Side-chain swaps in a minibinder against Hfq

The target is the bacterial RNA chaperone Hfq: MSNERSLKVQDGYLNFLRRERIPVAVHFLTGMQLRGIVRGFDTYTFVLELEGTNKQVLIFKHSVLYIDPMRPVGDVVGKLMEETQQQEQARQAQQKQQQKQKRPQPKAEPARAE

The starting minibinder is: SEPRFAFLLPEDSEASIRLLERVAGSAAGAIAVIRRIVRRLVDDARRDPGATPEQRRRYIAFVRAWGERSEAQIRRLAQ

Computed backbone of the complex, before any changes:
């Protein structure tokens, strides 16, 4: 799986956690963990509302090792992998179709005298 | 009934690698941490009663690919 598709799966997973308000344990490279609900994210960070409090912390994605949902959520990773692959295939097919429509007609050239 | 599968974030920054190496004591130690986590997540997926065989196989492949990319990045930055 390409790095670009992996990043789209990552963003889709974060959005799923945020949208469904899934309690998660965030495991850091240091071995520390924080528990809470994802409230938002961008390219480099996400916001976690800490379990049992109203406190929100900003977390840099590069400091995180993995995110563990605290309840069953289904095969979200697998579904996202399928969706991003299908979207990529559809975009490539559309690009090929648009490229054909934008390609200028070659000028008719007279046959060279042999 | 449904799988719980943890999600891995790609290692894509020098800061993440340097922090992991500091905690692990070396690049080799950092690789050992990555391998231990991959083994844990693979074992968890194999034992997950909520996963179908196809879901399990696909997730394990995802986790292993992440581990291989992370190890390659650790080795690249250690040079």
């Amino acid at each position: 799986m390409s790095n670009e598709r992996s990043l789209k799966v990552q963003d889709g997973y974060l959005n799923f956690l945020r949208r469904e308000r899934i309690p998660v344990a965030v495991h850091f490279l240091t071995g520390m963990q924080l528990r809470g609900i994802v409230r938002g994210f961008d390219t480099y960070t996400f916001v976690l509302e800490l379990e049992g409090t109203n406190k929100q912390v900003l977390i840099f994605k590069h400091s995180v090792l993995y995110i563990d949902p605290m309840r069953p959520v289904g095969d979200v990773v697998g579904k996202l992998m399928e969706e991003t692959q299908q979207q990529e295939q559809a975009r490539q097919a559309q690009q090929k179709q648009q490229q054909k429509q934008k390609r200028p007609q070659p000028k008719a050239e007279p046959a060279r005298a042999e | 009934s449904e799988p719980r599968f943890a999600f891995l974030l790609p290692e894509d920054s020098e800061a993440s690698i340097r922090l992991l190496e500091r905690v692990a004591g070396s690049a080799a130690g950092a690789i050992a941490v990555i391998r231990r986590i991959v083994r844990r997540l693979v074992d968890d997926a194999r034992r997950d009663p909520g996963a179908t065989p196809e879901q399990r196989r696909r997730y394990i492949a995802f986790v292993r690919a992440w581990g291989e990319r992370s190890e390659a990045q650790i080795r690249r930055l250690a040079q």

All structures and binding outcomes described here come from a model, and none has been measured.

The first variant puts tryptophan in place of the binder's Arg58 and valine in place of its Phe62, and is predicted to bind worse. In the starting design, these third-helix residues supply salt bridges to target Asp75 and Glu82 and nonpolar contacts with target Met1, Val77 and Met81. The model cannot place the variant reliably, and neither swap can be blamed alone. The start remains the working design.

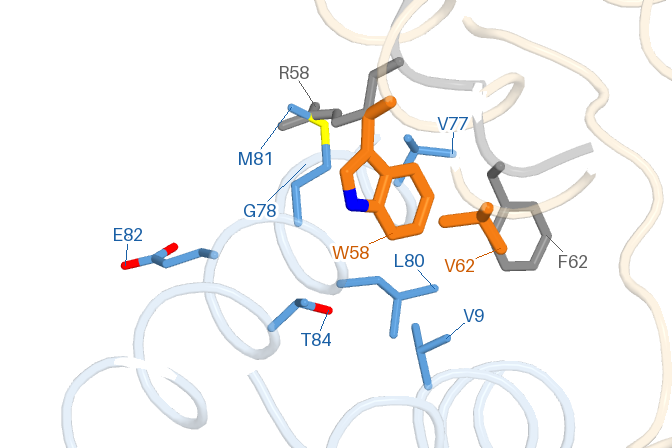
Tryptophan and valine (orange) in place of binder Arg58 and Phe62 (gray), with target residues including Val77, Met81 and Glu82 (blue). Here and below, any dashes link polar atoms that lie close in one sampled model; the text follows the consensus of the predictions, so the two can differ.

Serine in place of Arg58 also comes out behind in the prediction. No dependable pose emerges, but a short, neutral side chain cannot form arginine's salt bridges, which suggests that the target's acidic pair favors a long, positive partner.

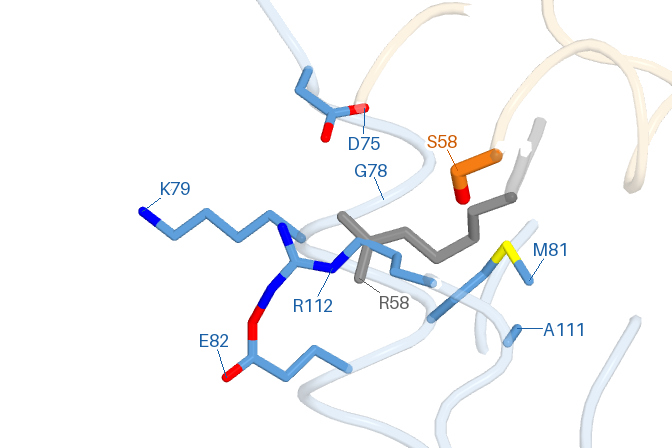
Serine in place of binder Arg58, with target Asp75, Gly78 and Glu82.

With isoleucine in place of Pro3 and valine in place of Phe7, the design is far less likely to bind, by the model. Both sit in the binder's opening loop, where Pro3 makes backbone hydrogen bonds with target Val73 and Gly74, and Phe7 lies against target Val9, Gln10, Tyr13 and Val77. The new pose is uncertain, and either swap could be responsible.

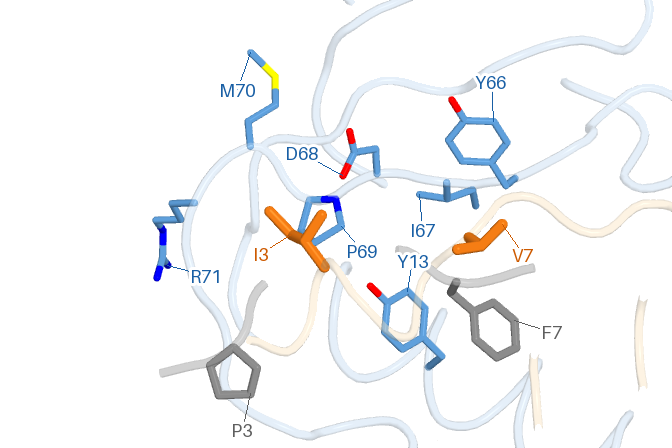
Isoleucine and valine in place of binder Pro3 and Phe7, overlaid on the earlier pose, with target Tyr13, Tyr66 and Ile67.

Alanine in place of Pro3, on its own, is predicted to be very harmful. The proline rests on target Gly74 and Asp75, and its ring may hold the loop in shape for backbone pairing, though there is no trustworthy structure of the variant to confirm this.

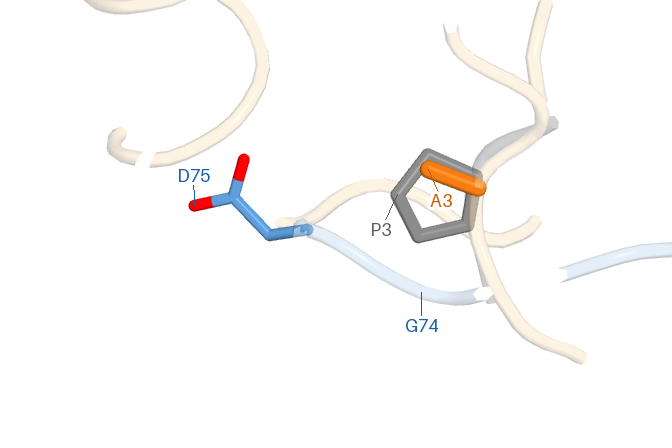
Alanine in place of binder Pro3, with target Gly74 and Asp75.

In the binder's first helix, serine in place of Leu20 is predicted to bind much worse. Leu20 meets target Leu29, and a small polar group probably covers that nonpolar side chain poorly. The model settles on no clear arrangement for this complex.

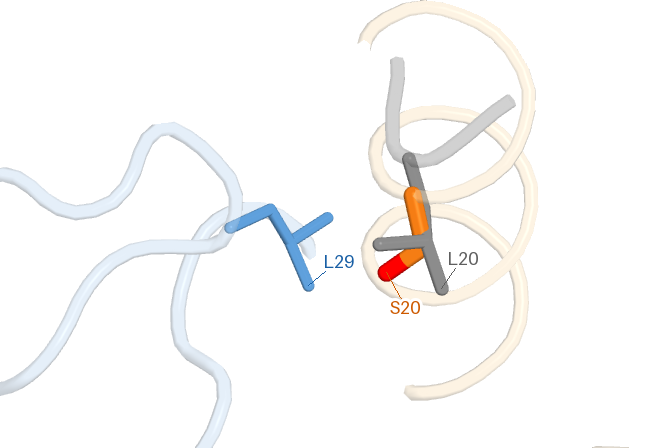
Serine in place of binder Leu20, overlaid on the earlier pose, with target Leu29.

Tyrosine in place of Pro3 falls far behind in the prediction. Its contacts cannot be read reliably, but a large aromatic ring appears to be no substitute for compact proline beside target Gly74.

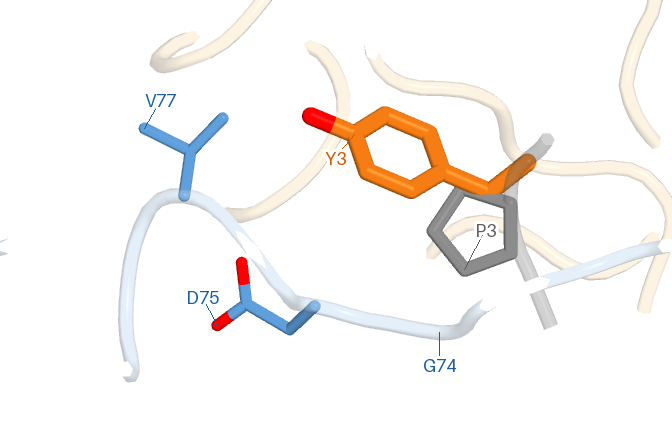
Tyrosine in place of binder Pro3, with target Gly74, Asp75 and Val77.

A variant with methionine in place of Phe7 and proline in place of Leu8 is predicted to bind far better, and becomes the working design. Met7 keeps the backbone pairing with target Ile67 and the contacts with target Gln10 and Tyr13. Where Leu8 touched target Tyr66, the backbone of Pro8 hydrogen-bonds to target Gln10. The backbones of binder Phe5 and Leu9 gain hydrogen bonds to target Tyr13 and Leu65, respectively, while a few contacts disappear, including the bond from binder Ser16 to target His62. Flexible methionine and rigid proline may together seat the loop better, but their contributions cannot be separated.

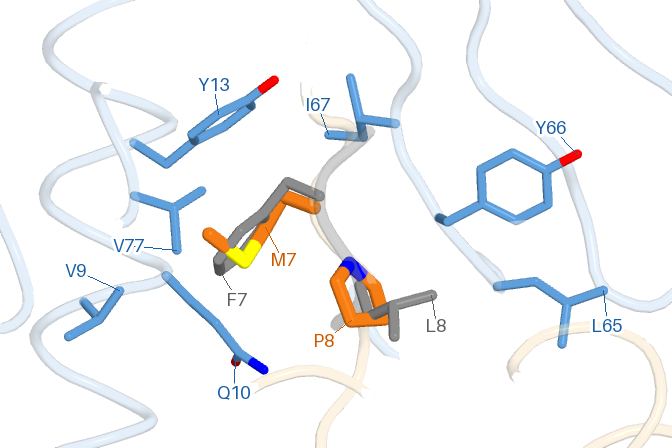
Methionine and proline in place of binder Phe7 and Leu8, with target Gln10, Tyr13, Tyr66 and Ile67.

Glutamate in place of the new Pro8 makes binding much less likely, by the model. No reliable pose results. The bond to target Gln10 uses backbone atoms that glutamate also has, so the cause may be lost rigidity or added charge.

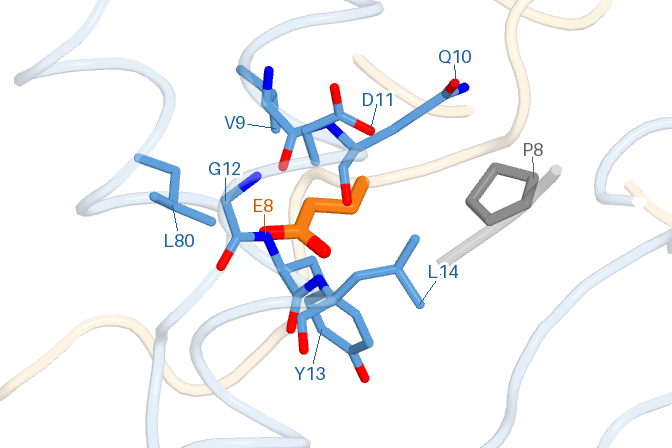
Glutamate in place of binder Pro8, overlaid on the earlier pose, with target Gln10, Asp11 and Tyr13.

Glutamate in place of Ala6, together with alanine in place of Val23, is predicted to be strongly harmful. In the working design, Ala6 touches target Asp68 and Val23 touches target Leu29. Charge repulsion at the first site and lost nonpolar contact at the second are both plausible, but the variant's placement is unresolved.

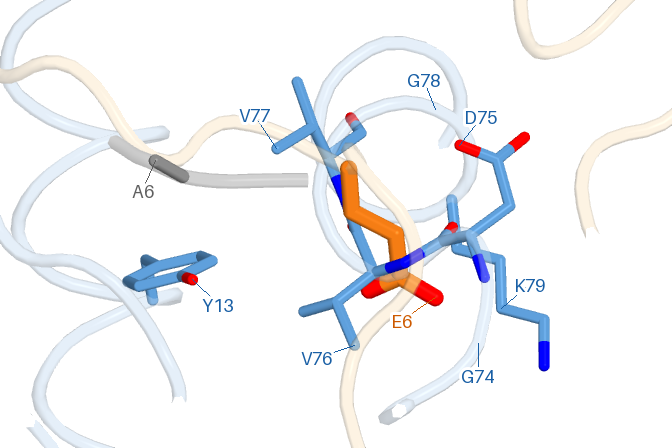
Glutamate in place of binder Ala6, overlaid on the earlier pose, with target Tyr13, Asp75 and Val77.

Alanine in place of Ile37, in the binder's second helix, comes out ahead in the prediction and is carried forward. The smaller residue still touches target Leu65, binder Trp66 now reaches that leucine too, and binder Val23 meets target Thr30. Binder Arg69 loses a hydrogen bond to target Met1. Less bulk may let the surrounding helices settle against the target.

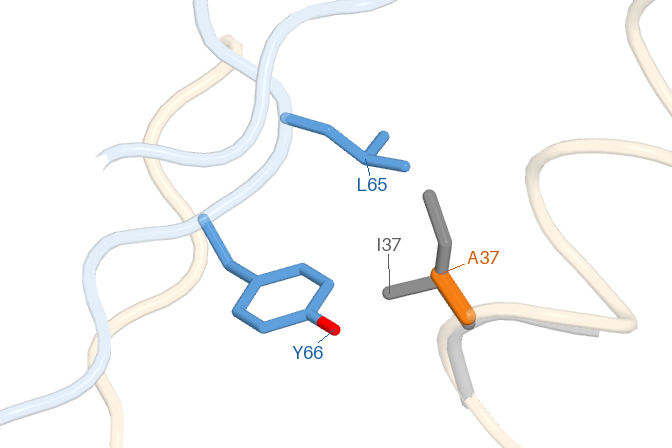
Alanine in place of binder Ile37, with target Leu65 and Tyr66.

Tried on this working design, tyrosine in place of Pro3 is again predicted to bind far worse. Tyrosine still lies against target Gly74 and Asp75, but the backbone bonds to target Val73 and Gly74 are gone, as is the bond from binder Arg4 to target Pro69. Contacts gained by binder Ala37 and Arg58 apparently cannot make up for a loosened loop.

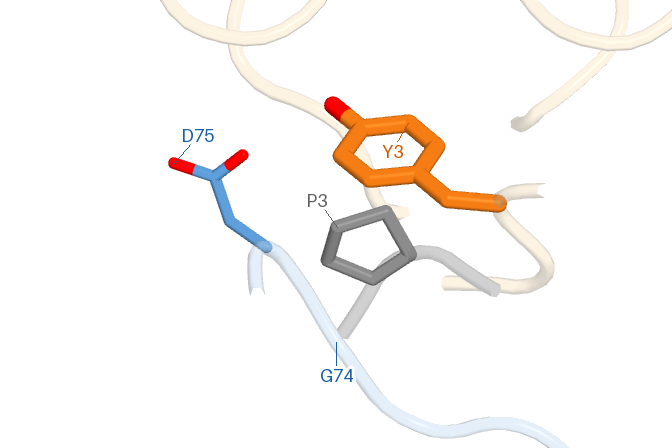
Tyrosine in place of binder Pro3, with the earlier binder overlaid on the new pose beside target Gly74 and Asp75.

Leucine in place of Pro10 is predicted to be helpful, and joins the working design. This loop proline only grazed the target, whereas leucine contacts target Leu29, His62 and Leu65 and makes backbone hydrogen bonds with target Val64 and Leu65. Binder Leu9 also gains a contact with target Lys61. Leucine offers both a larger nonpolar side chain and the backbone NH that proline lacks, and either may contribute.

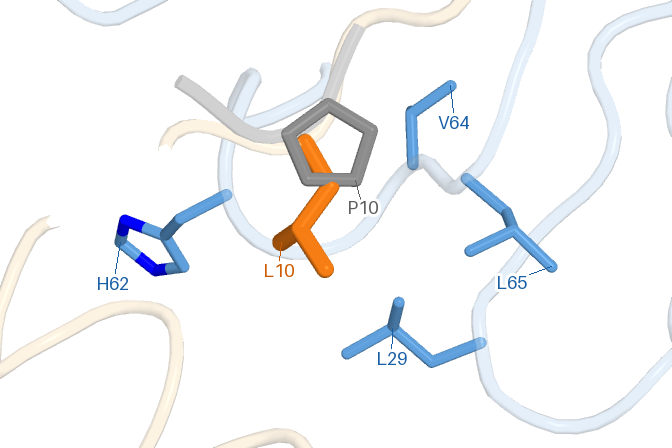
Leucine in place of binder Pro10, with target Leu29, His62, Val64 and Leu65.

Alanine in place of Pro3, now paired with glutamine in place of Asp12, is predicted to be harmless but brings no gain, so neither is kept. Ala3 retains the backbone bonds to target Val73 and Gly74, and binder position 12 only brushes target Asn3 either way. The contrast with the earlier alanine variant suggests that a loop better anchored elsewhere depends less on Pro3, although an effect of the glutamine cannot be excluded.

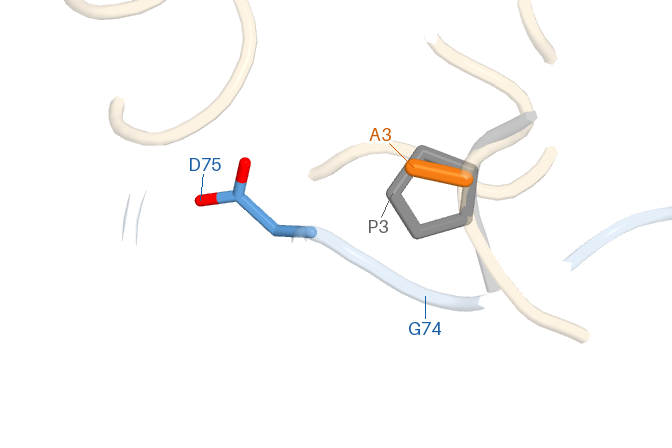
Alanine in place of binder Pro3, beside target Gly74 and Asp75.

With proline in place of Glu11 and isoleucine in place of Phe62, the design is less likely to bind, by the model. Loop position 11 loses its contact with target Leu7. Ile62 keeps target Val77 and Met81 but no longer reaches target Met1 or Val9, and binder Pro8 loses its bond to target Gln10. Either swap could account for the decline.

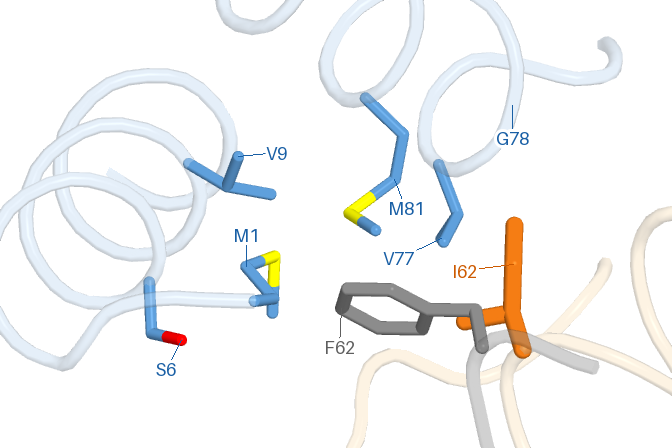
Isoleucine in place of binder Phe62, with target Met1, Val9, Val77 and Met81.

Arginine in place of Phe62, combined with phenylalanine in place of Trp66, comes out behind in the prediction. Arg62 forms a salt bridge with target Asp75 but gives up target Met1 and Val9, while the smaller ring of Phe66 scarcely reaches target Leu65. Binder Asp44 also comes near the like-charged target Asp68. The added salt bridge seems too little to offset these changes.

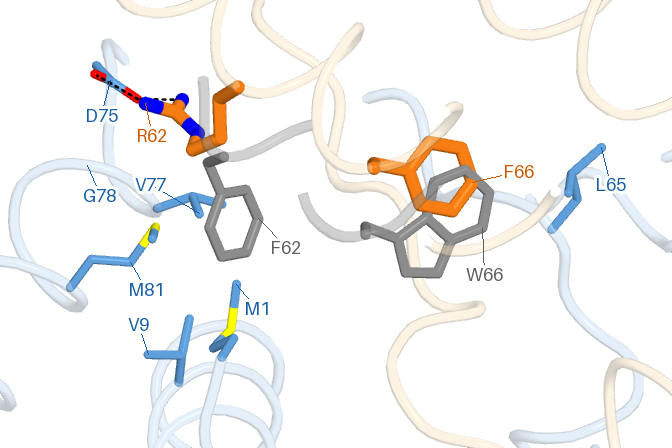
Arginine and phenylalanine in place of binder Phe62 and Trp66, with target Leu65, Asp75, Val77 and Met81.

The variant with only alanine in place of Phe62 is predicted to bind worse. Of the ring's target partners, just Met81 stays in contact. The opening loop's contacts shift as well, with binder Phe5 losing its bond to target Tyr13. This isolated swap supports the inference that the target's nonpolar patch needs a large side chain to cover it.

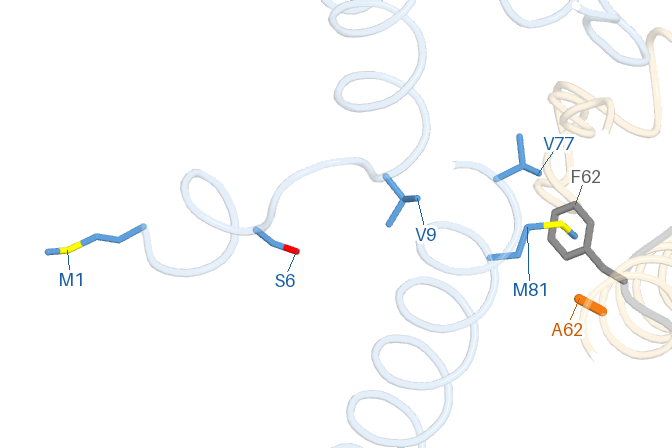
Alanine in place of binder Phe62, with target Met1, Val9, Val77 and Met81.

Isoleucine in place of Leu41, in the binder's second helix, comes out level in the prediction and is not adopted. Both isomers lie against target Tyr66, so the branching seems to matter little, even though binder Asp44 again approaches target Asp68.

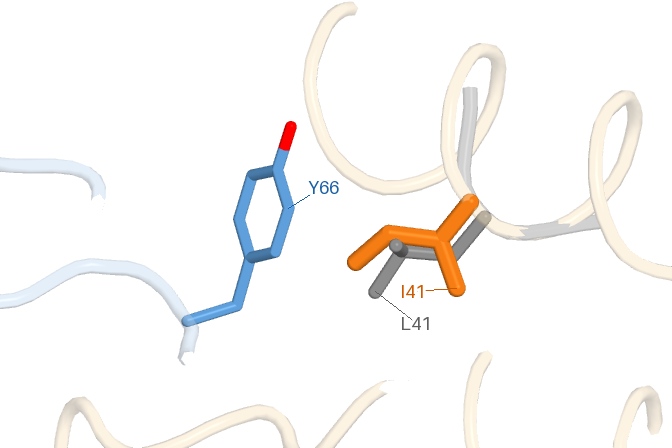
Isoleucine in place of binder Leu41, with target Tyr66.

The best design overall carries Met7, Pro8, Leu10 and Ala37. It is predicted to bind far better than the start, and the model is confident of its interface.

Its sequence is: SEPRFAMPLLEDSEASIRLLERVAGSAAGAIAVIRRAVRRLVDDARRDPGATPEQRRRYIAFVRAWGERSEAQIRRLAQ

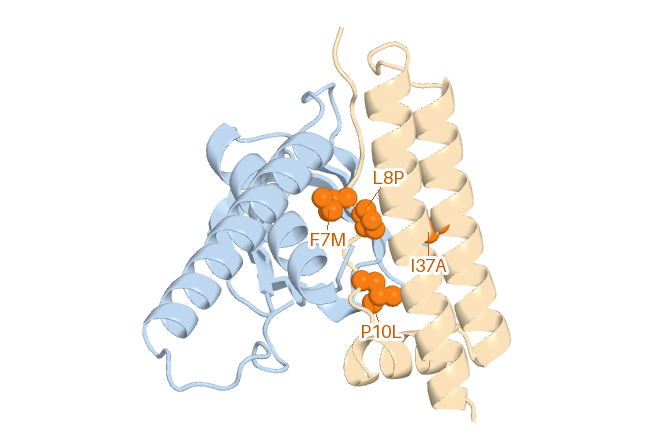
The final complex, with the target in pale blue, the binder in pale orange and the side chains that differ from the start as orange spheres.

Against Hfq, the predictions favor a binder whose opening loop pairs its backbone with target Val64, Leu65, Ile67, Val73 and Gly74. That loop does best with proline at position 3, methionine and proline together at 7 and 8 beside target Gln10 and Tyr13, and leucine at 10. On the binder's helices, the model prefers leucine at 20 against target Leu29, small alanine at 37 against target Leu65, arginine at 58 for target Asp75 and Glu82, and phenylalanine at 62 across target Met1, Val9, Val77 and Met81. Leucine and isoleucine serve about equally at 41. The predictions argue against tyrosine at binder position 3, glutamate at 8, serine at 20 or 58, and shrinking the side chain at 62.